Nanobody swaps against a Campylobacter RelE/ParE family toxin

A lysine stands among leucines and a phenylalanine on one helix of the target, putting a positive charge in an otherwise greasy patch. The target is a RelE/ParE family toxin from a Campylobacter toxin-antitoxin system, and the binder is a 125-residue nanobody. All structures and binding outcomes here come from evaluating computed interfaces, and none is measured.

Target sequence: MVIRRTARFNLELKAVFDFIAKDSPSRAQGFISKLLDAVELLSDNPRLGRAITDDKRELIAKGYVIPYLIDKDAIKLLGIYKANEWEA

Starting nanobody: DVQLVESGGGLVQAGGSLRLSCAASGFTFSDYVLYWGRQAPGKGREWVSGITDDGGDTAYASSVKGRFTISRDNAKNTLYLQMNNLKPEDTALYYCAKDSVDIDSRDTYNFGDYWGQGTQVTVSS

Co-folded model of the target and the binder:
């Protein structure tokens, strides 16, 4: 299945990078690379994340939550936030 | 060579509007996700808005949602930010950036392959 990144996911990923990069830019690059490796598993394993609704799931990786949709032939990444943060 | 040139900044009173433009060259504009960021004096950078390569999806920081609108014209290689109901806290250097992430490449990962010099927005009370 094809993985599609929403504008929300893209913007939030930049915020995650910047947060880690304050301490170490090289660690931020490595962290984001490994986070995206975990996301890539959804391409062959679309139901790997836990179900939230009929179509919406969450992948938990490296302390972050990545909500996504399974939409026909694509996986749509909806965002990324810290696992212990409140989400409305 | 990649170039991003911001324009349209200036001094405006609170409640006013500005439209920022970002002229791009040196890459296939329609292939890339684009962003607006800003940096106020003495603060870290803040990512304000992003738009997908075809313009079909947009996102905003909560501080600007409902007031700012990102758009792109792929025929003119230009990114826009319409800023309405401006507030003193919107005062910053505004810059555009292109996404440099190649999903197939893992050698380097950074946000903003290149960003311009920025355009100053100053909102007086």
């Amino acid at each position: 299945m094809v993985i599609r990144r929403t504008a929300r996911f893209n913007l939030e990923l930049k915020a995650v990078f910047d947060f880690i990069a304050k301490d170490s830019p090289s660690r931020a690059q490595g962290f984001i690379s490994k986070l995206l490796d975990a996301v890539e598993l959804l391409s062959d394993n679309p139901r790997l994340g836990r179900a939230i609704t009929d179509d919406k799931r969450e992948l938990i990786a490296k302390g972050y939550v990545i909500p996504y949709l399974i939409d026909k032939d694509a996986i749509k990444l909806l965002g990324i936030y810290k696992a212990n943060e409140w989400e409305a | 060579d990649v170039q991003l040139v911001e324009s349209g900044g200036g001094l405006v009173q609170a409640g006013g509007s500005l439209r920022l433009s970002c002229a791009a060259s040196g890459f296939t504009f329609s292939d890339y996700v684009l962003y607006w960021g800003r940096q106020a004096p003495g603060k870290g950078r803040e990512w304000v808005s992003g738009i997908t390569d075809d313009g079909g999806d947009t996102a905003y920081a909560s501080s600007v949602k409902g007031r700012f609108t990102i758009s792109r014209d792929n025929a003119k290689n230009t990114l826009y930010l319409q800023m309405n109901n401006l507030k003193p806290e919107d005062t910053a250097l505004y810059y555009c950036a292109k996404d440099s992430v190649d999903i197939d490449s893992r050698d380097t990962y950074n946000f903003g392959d290149y960003w311009g010099q920025g355009t100053q927005v100053t909102v007086s009370s």

Numbering runs sequentially along each chain, with no antibody scheme. Target residues are marked "target"; all others belong to the binder, whose binding loops are CDR1, CDR2 and CDR3. Each variant is built on the incumbent, the best design so far, and compared with it.

1. Were the binder to carry D99N/R106H, how would it fare against the starting design? Result: likely far worse. In CDR3, D99 forms a salt bridge with target R5, and R106 another with target D37. Neutral asparagine and the shorter, mostly uncharged histidine would presumably sustain neither. The variant has no reliable pose, so its new contacts are unknown, and the start remains the incumbent.

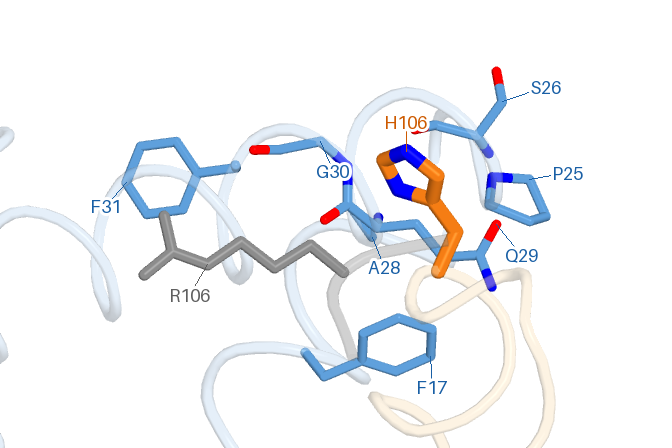
R106H laid onto the earlier pose near target F17, P25, S26 and A28 to F31, with the old side chain gray, the new one orange and target residues blue. These views use one predicted model apiece and draw its polar contacts as dashes; the discussion ignores those that don't recur across predictions.

2. Can the Y35T/F111W variant out-bind the incumbent? Result: no, it is predicted to fall far short. Y35 in CDR1 rests against target N10, L11 and K14, and F111 in CDR3 against target L13, K14 and F17. Threonine may be too short or tryptophan too bulky, but no dependable pose emerges to settle this.

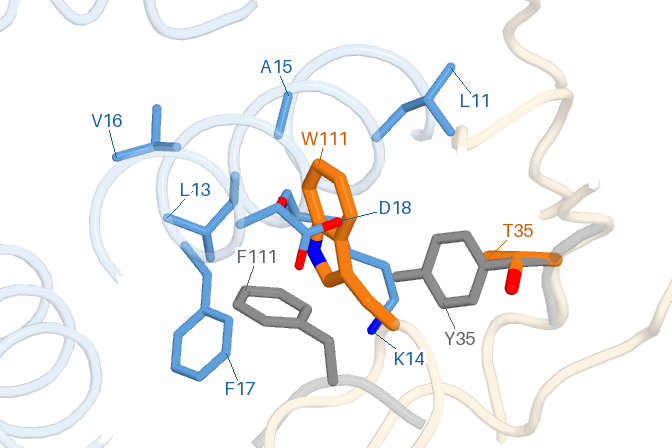
Y35T/F111W laid onto the earlier pose beside target L11 and L13 to D18.

3. True or false: G50E/D57G binds less tightly than the incumbent. Result: true, its predicted binding is far weaker. In CDR2, G50 grazes target A7 and L11, while D57 lies against target A7 and hydrogen-bonds to its backbone. Glutamate may crowd a nonpolar spot, and glycine has no side chain for that bond. The variant cannot be placed with confidence.

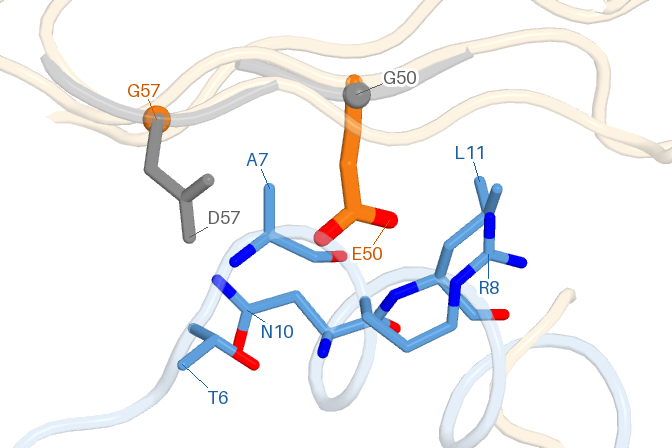
G50E/D57G laid onto the earlier pose near target T6, A7, R8, N10 and L11.

4. Should R106S/Y109F go forward in affinity maturation? Result: no, it is predicted to undermine binding badly. Serine cannot keep the salt bridge to target D37. Y109 in CDR3 meets target I32 and L36, and phenylalanine retains its ring without the hydroxyl. The lost charge looks the bigger change, but the pose is uncertain and neither swap is isolated.

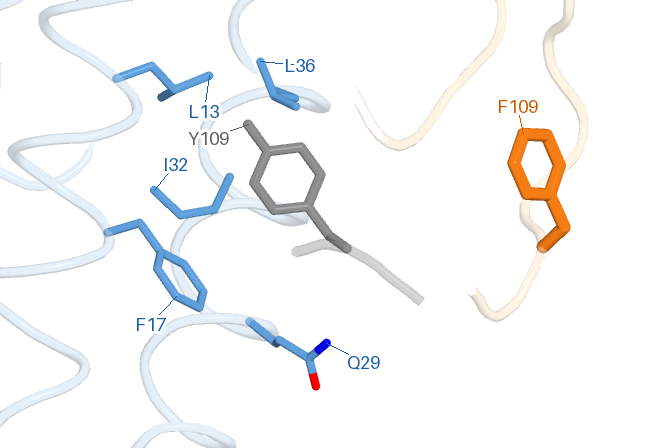
Y109F laid onto the earlier pose among target L13, F17, Q29, I32 and L36.

5. How would a binder carrying D57E/Y109N fare? Result: likely far worse, with no trustworthy pose. Glutamate keeps the charge of D57, but its extra length may spoil the bond to the backbone of target A7. Small, polar asparagine seems a poor replacement for a ring against target I32 and L36.

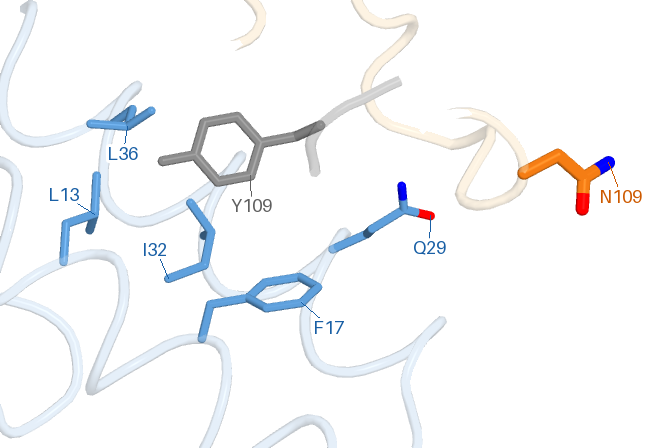
Y109N laid onto the earlier pose among target L13, F17, Q29, I32 and L36.

6. Can T52L/D102P out-bind the incumbent? Result: yes, it is predicted to, and it becomes the incumbent. In CDR2, leucine meets target A7 as threonine does, but offers more nonpolar surface. Position 102 has no steady target contact before or after, though proline may stiffen CDR3. Framework K65 also no longer sits near the like charge of target R8. Neither swap can take sole credit.

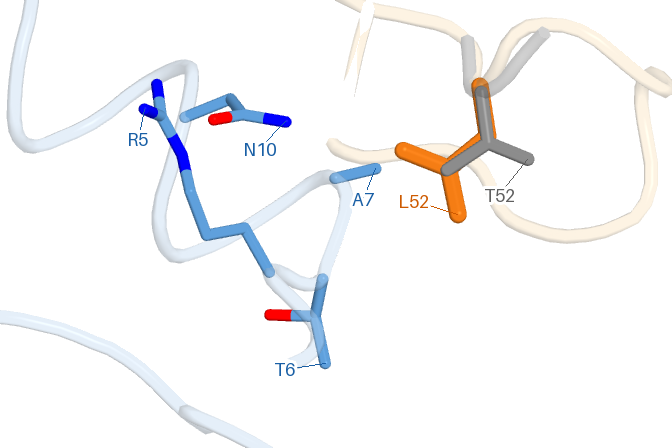
T52L beside target R5, T6, A7 and N10.

7. True or false: L52E/T108I binds less tightly than the incumbent. Result: true, its modelled binding is weaker. In CDR3, T108 only brushes target R5 and S33, whereas isoleucine settles against target L36 and E40; V33 and Y35 gain contacts too. Yet E52 brings a charge against target A7, and D57 loses its hold on that residue. Repulsion between the two binder acids may outweigh the gains.

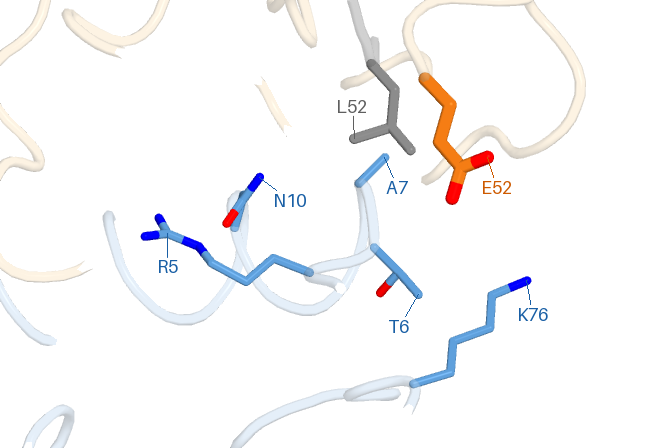
L52E beside target R5, T6, A7, N10 and K76.

8. Should D57T/N110D go forward? Result: no, predicted binding suffers greatly. Threonine may fail to reproduce the bond from D57 to the backbone of target A7. N110 in CDR3 only skims target Q29, so its contacts say little about adding a charge there, and the variant finds no convincing pose.

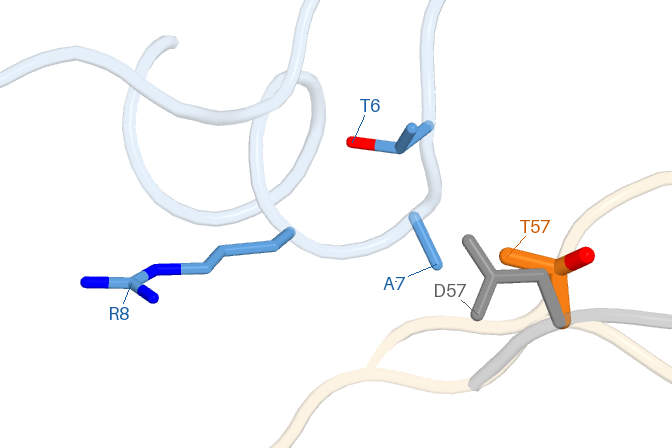
D57T laid onto the earlier pose near target T6, A7 and R8.

9. Were the binder to carry A59L/D99Q, how would it fare? Result: likely far worse. A59 in CDR2 fits against target A7, R8 and L11, where leucine may lack room. In this incumbent D99 pairs with target K14, a salt bridge that neutral glutamine cannot make. Without a reliable pose, either explanation remains possible.

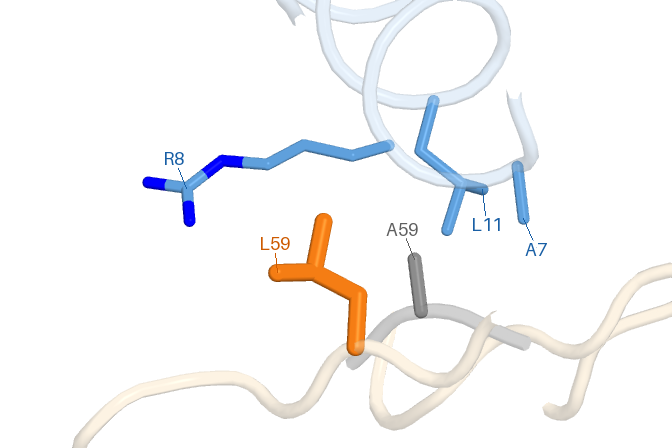
A59L beside target A7, R8 and L11.

10. Can Y35F/D57Q out-bind the incumbent? Result: no, it is expected to fall far short. Y35 gives up its hydroxyl near target N10, L11 and K14, while D57 becomes longer and neutral beside target A7. The new contacts cannot be trusted. Every D57 replacement so far fares badly, though always alongside another swap.

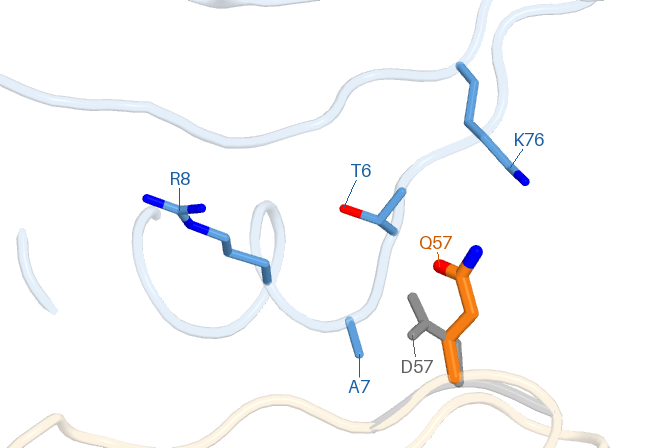
D57Q laid onto the earlier pose near target T6, A7, R8 and K76.

11. True or false: Y35S/D104E binds less tightly than the incumbent. Result: true, by a wide predicted margin and with no credible pose. Serine removes the ring covering target N10, L11 and K14. D104 in CDR3 lightly touches target I3, R4 and R5 and stays acidic as glutamate, so the missing ring is the likelier, though unproven, cause.

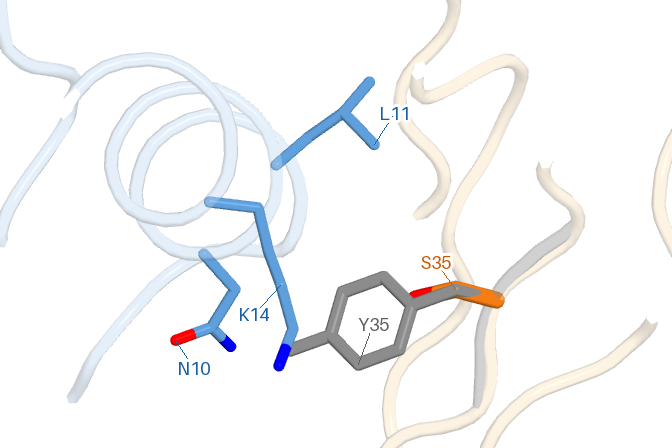
Y35S laid onto the earlier pose beside target N10, L11 and K14.

12. Should D104E/F111G go forward? Result: optional, as predicted binding seems unaffected; the incumbent stays. E104 remains at the fringe, near target I3 and R4. F111 by now leans only on target F17, which glycine scarcely reaches. Framework Y60 gains a backbone hydrogen bond to target R8, while Y109 loses one to target Q29. The F111 ring appears dispensable in this setting.

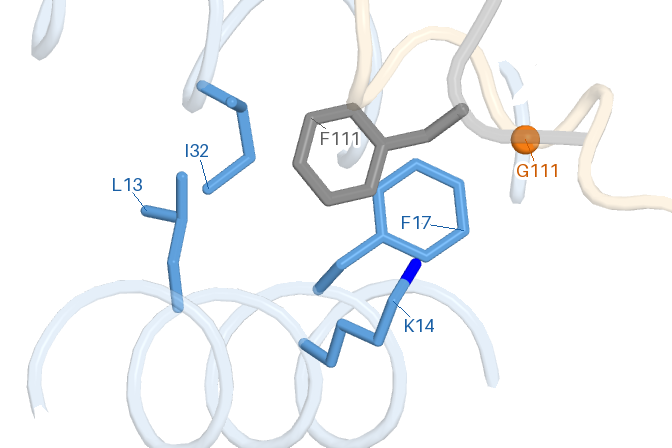
F111G near target L13, K14, F17 and I32.

13. How would a binder carrying D107P fare? Result: likely better, and the swap joins the incumbent. D107 in CDR3 has no lasting target contact, whereas proline nestles against target R5 and L36. The backbones of I103 and S105 now hydrogen-bond to target R5, and R106 bonds to the backbone of target S33. Proline restricts the backbone, so it plausibly holds the loop in a shape that serves its neighbours too.

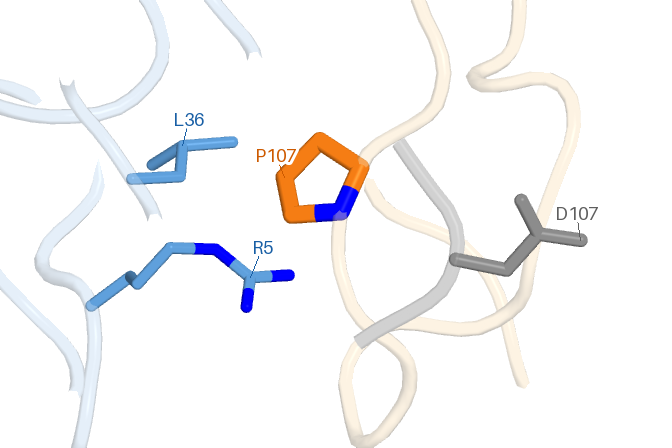
D107P beside target R5 and L36, with the old binder laid onto the new pose.

14. Can V33F/G56S out-bind the incumbent? Result: yes, by prediction it can, and both swaps are kept. V33 in CDR1 hardly reaches target N10, but phenylalanine spreads over target A7, N10, L11 and K14. Position 56 in CDR2 makes no steady contact either way. D99 gains a hydrogen bond to target N10, and the Y60 backbone one to target R8, while Y35 leaves target N10 and framework R45 loses its salt bridge with target D18. The broad ring may explain the gain, but it is not tested alone.

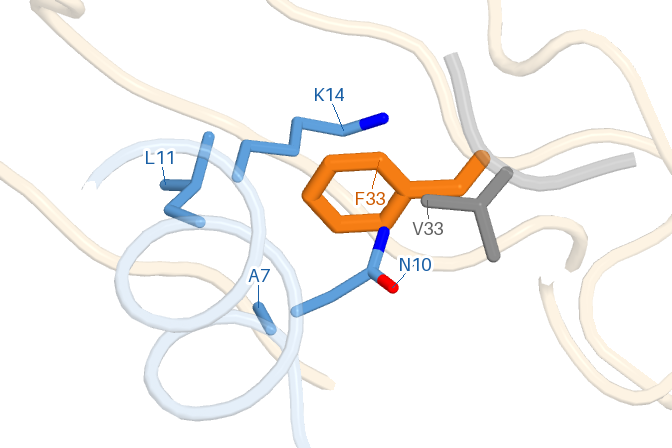
V33F against target A7, N10, L11 and K14.

15. True or false: Y109F binds less tightly than the incumbent. Result: false, predicted binding is roughly equal, and tyrosine stays. Either ring now lies against target L13, K14, F17 and I32, with the same backbone hydrogen bond to target Q29. The hydroxyl seems to add little, which casts suspicion on R106S in variant 4, albeit on a different background.

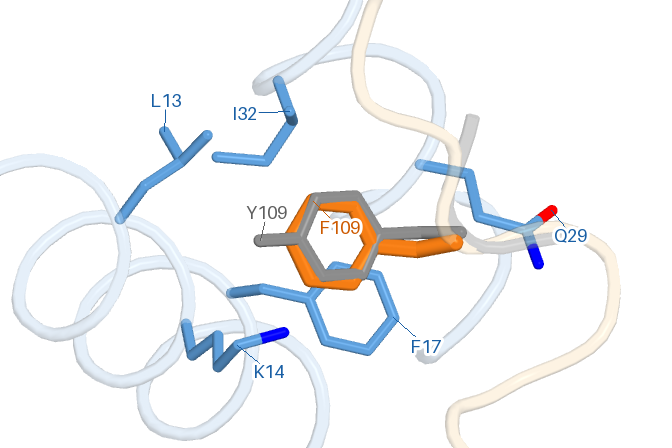
Y109F among target L13, K14, F17, Q29 and I32.

16. Should F33M/A59W go forward? Result: no, it severely undermines modelled binding. Methionine keeps target A7 and N10 but loses target L11 and K14. Tryptophan still meets target A7 and R8 and adds target L11, yet neighbouring Y60 loses its backbone bond to target R8, perhaps displaced by the bulk. New hydrogen bonds from Y35 to target N10 and from the P102 backbone to target R5 apparently cannot compensate.

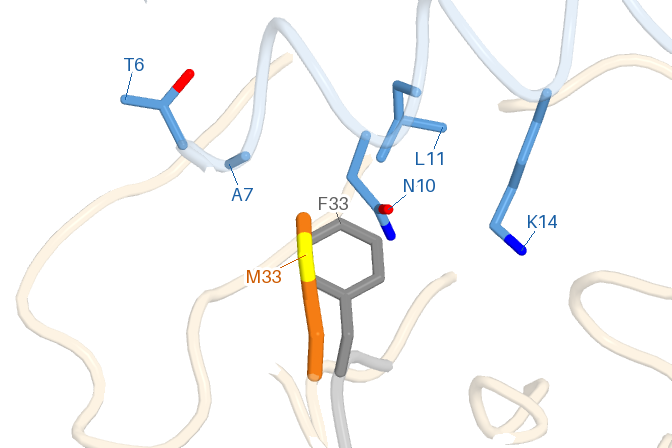
F33M beside target T6, A7, N10, L11 and K14.

17. Were the binder to carry R106H/Y109L, how would it fare? Result: likely far worse. R106 hydrogen-bonds to target S33, lies along target L36 and forms a salt bridge with target D37; histidine merely rests on the first two. Leucine gives up the packing of Y109 and just grazes target Q29. I103 and S105 also lose their bonds to target R5, suggesting that the wider loop loosens.

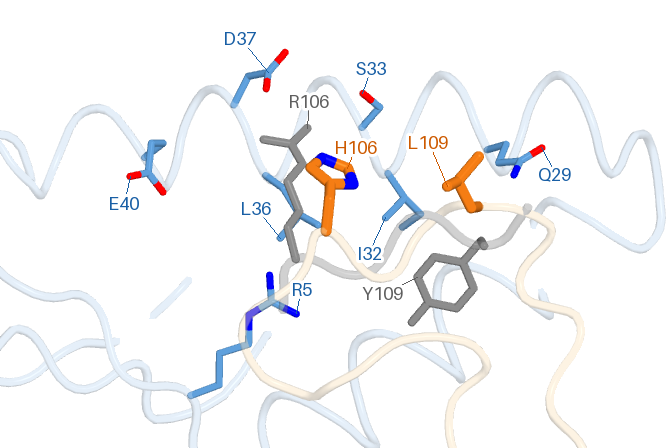
R106H/Y109L near target R5, Q29, I32, S33, L36, D37 and E40.

18. Can F33L/R106T out-bind the incumbent? Result: no, its computed binding falls far short. Leucine, like methionine, reaches target A7 and N10 but misses target L11 and K14. Threonine trades all the arginine's contacts for a faint touch on target E40. L52 regains contact with target A7, while D99 loses its bond to target N10. Both swaps plausibly contribute.

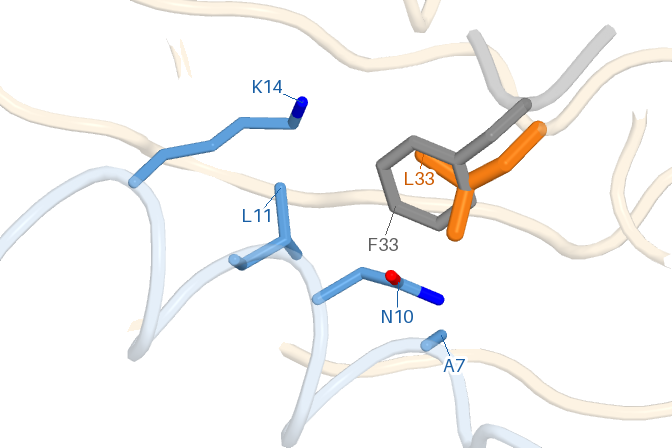
F33L beside target A7, N10, L11 and K14.

19. True or false: R106G binds less tightly than the incumbent. Result: true, weaker binding is predicted. Glycine keeps none of the contacts with target S33, L36 and D37. The bonds from I103 and S105 to target R5 also vanish, as does that from D99 to target N10. This lone swap suggests that the arginine both grips the target and steadies CDR3.

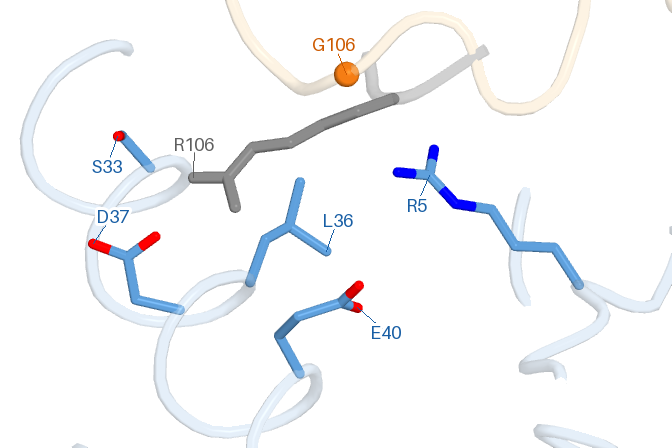
R106G near target R5, S33, L36, D37 and E40.

The best design overall is variant 14, which carries V33F/T52L/G56S/D102P/D107P. It is predicted to bind far better than the start, and its interface is modelled with confidence.

Final nanobody: DVQLVESGGGLVQAGGSLRLSCAASGFTFSDYFLYWGRQAPGKGREWVSGILDDGSDTAYASSVKGRFTISRDNAKNTLYLQMNNLKPEDTALYYCAKDSVPIDSRPTYNFGDYWGQGTQVTVSS

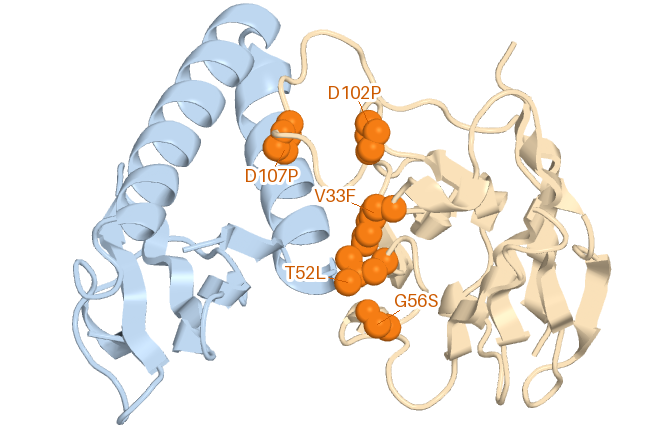
The final complex, with the target pale blue, the binder pale orange and the side chains that differ from the start as orange spheres.

Against this target, the predictions favor aromatic rings and acids around target K14, matching a lysine's greasy stem and charged tip. F33 and Y35 cover it along with target L11, and tyrosine or phenylalanine at 109 extends the packing to target L13, F17 and I32. D99 and D113 supply the salt bridges.

They also favor a well-braced CDR3: a long, positive arginine at 106 for target S33, L36 and D37, and proline at 107, with the backbones of I103 and S105 bonded to target R5. Near target A7 and R8, aspartate at 57 and a small residue at 59 look safest, although that evidence comes from paired swaps.

The predictions argue against removing R106 and, less directly, against losing the rings at 33, 35 or 109, neutralizing D99, enlarging A59, or placing acids at 50 or 52. The hydroxyl at 109 and, once T52L/D102P is present, the ring at 111 appear to matter little.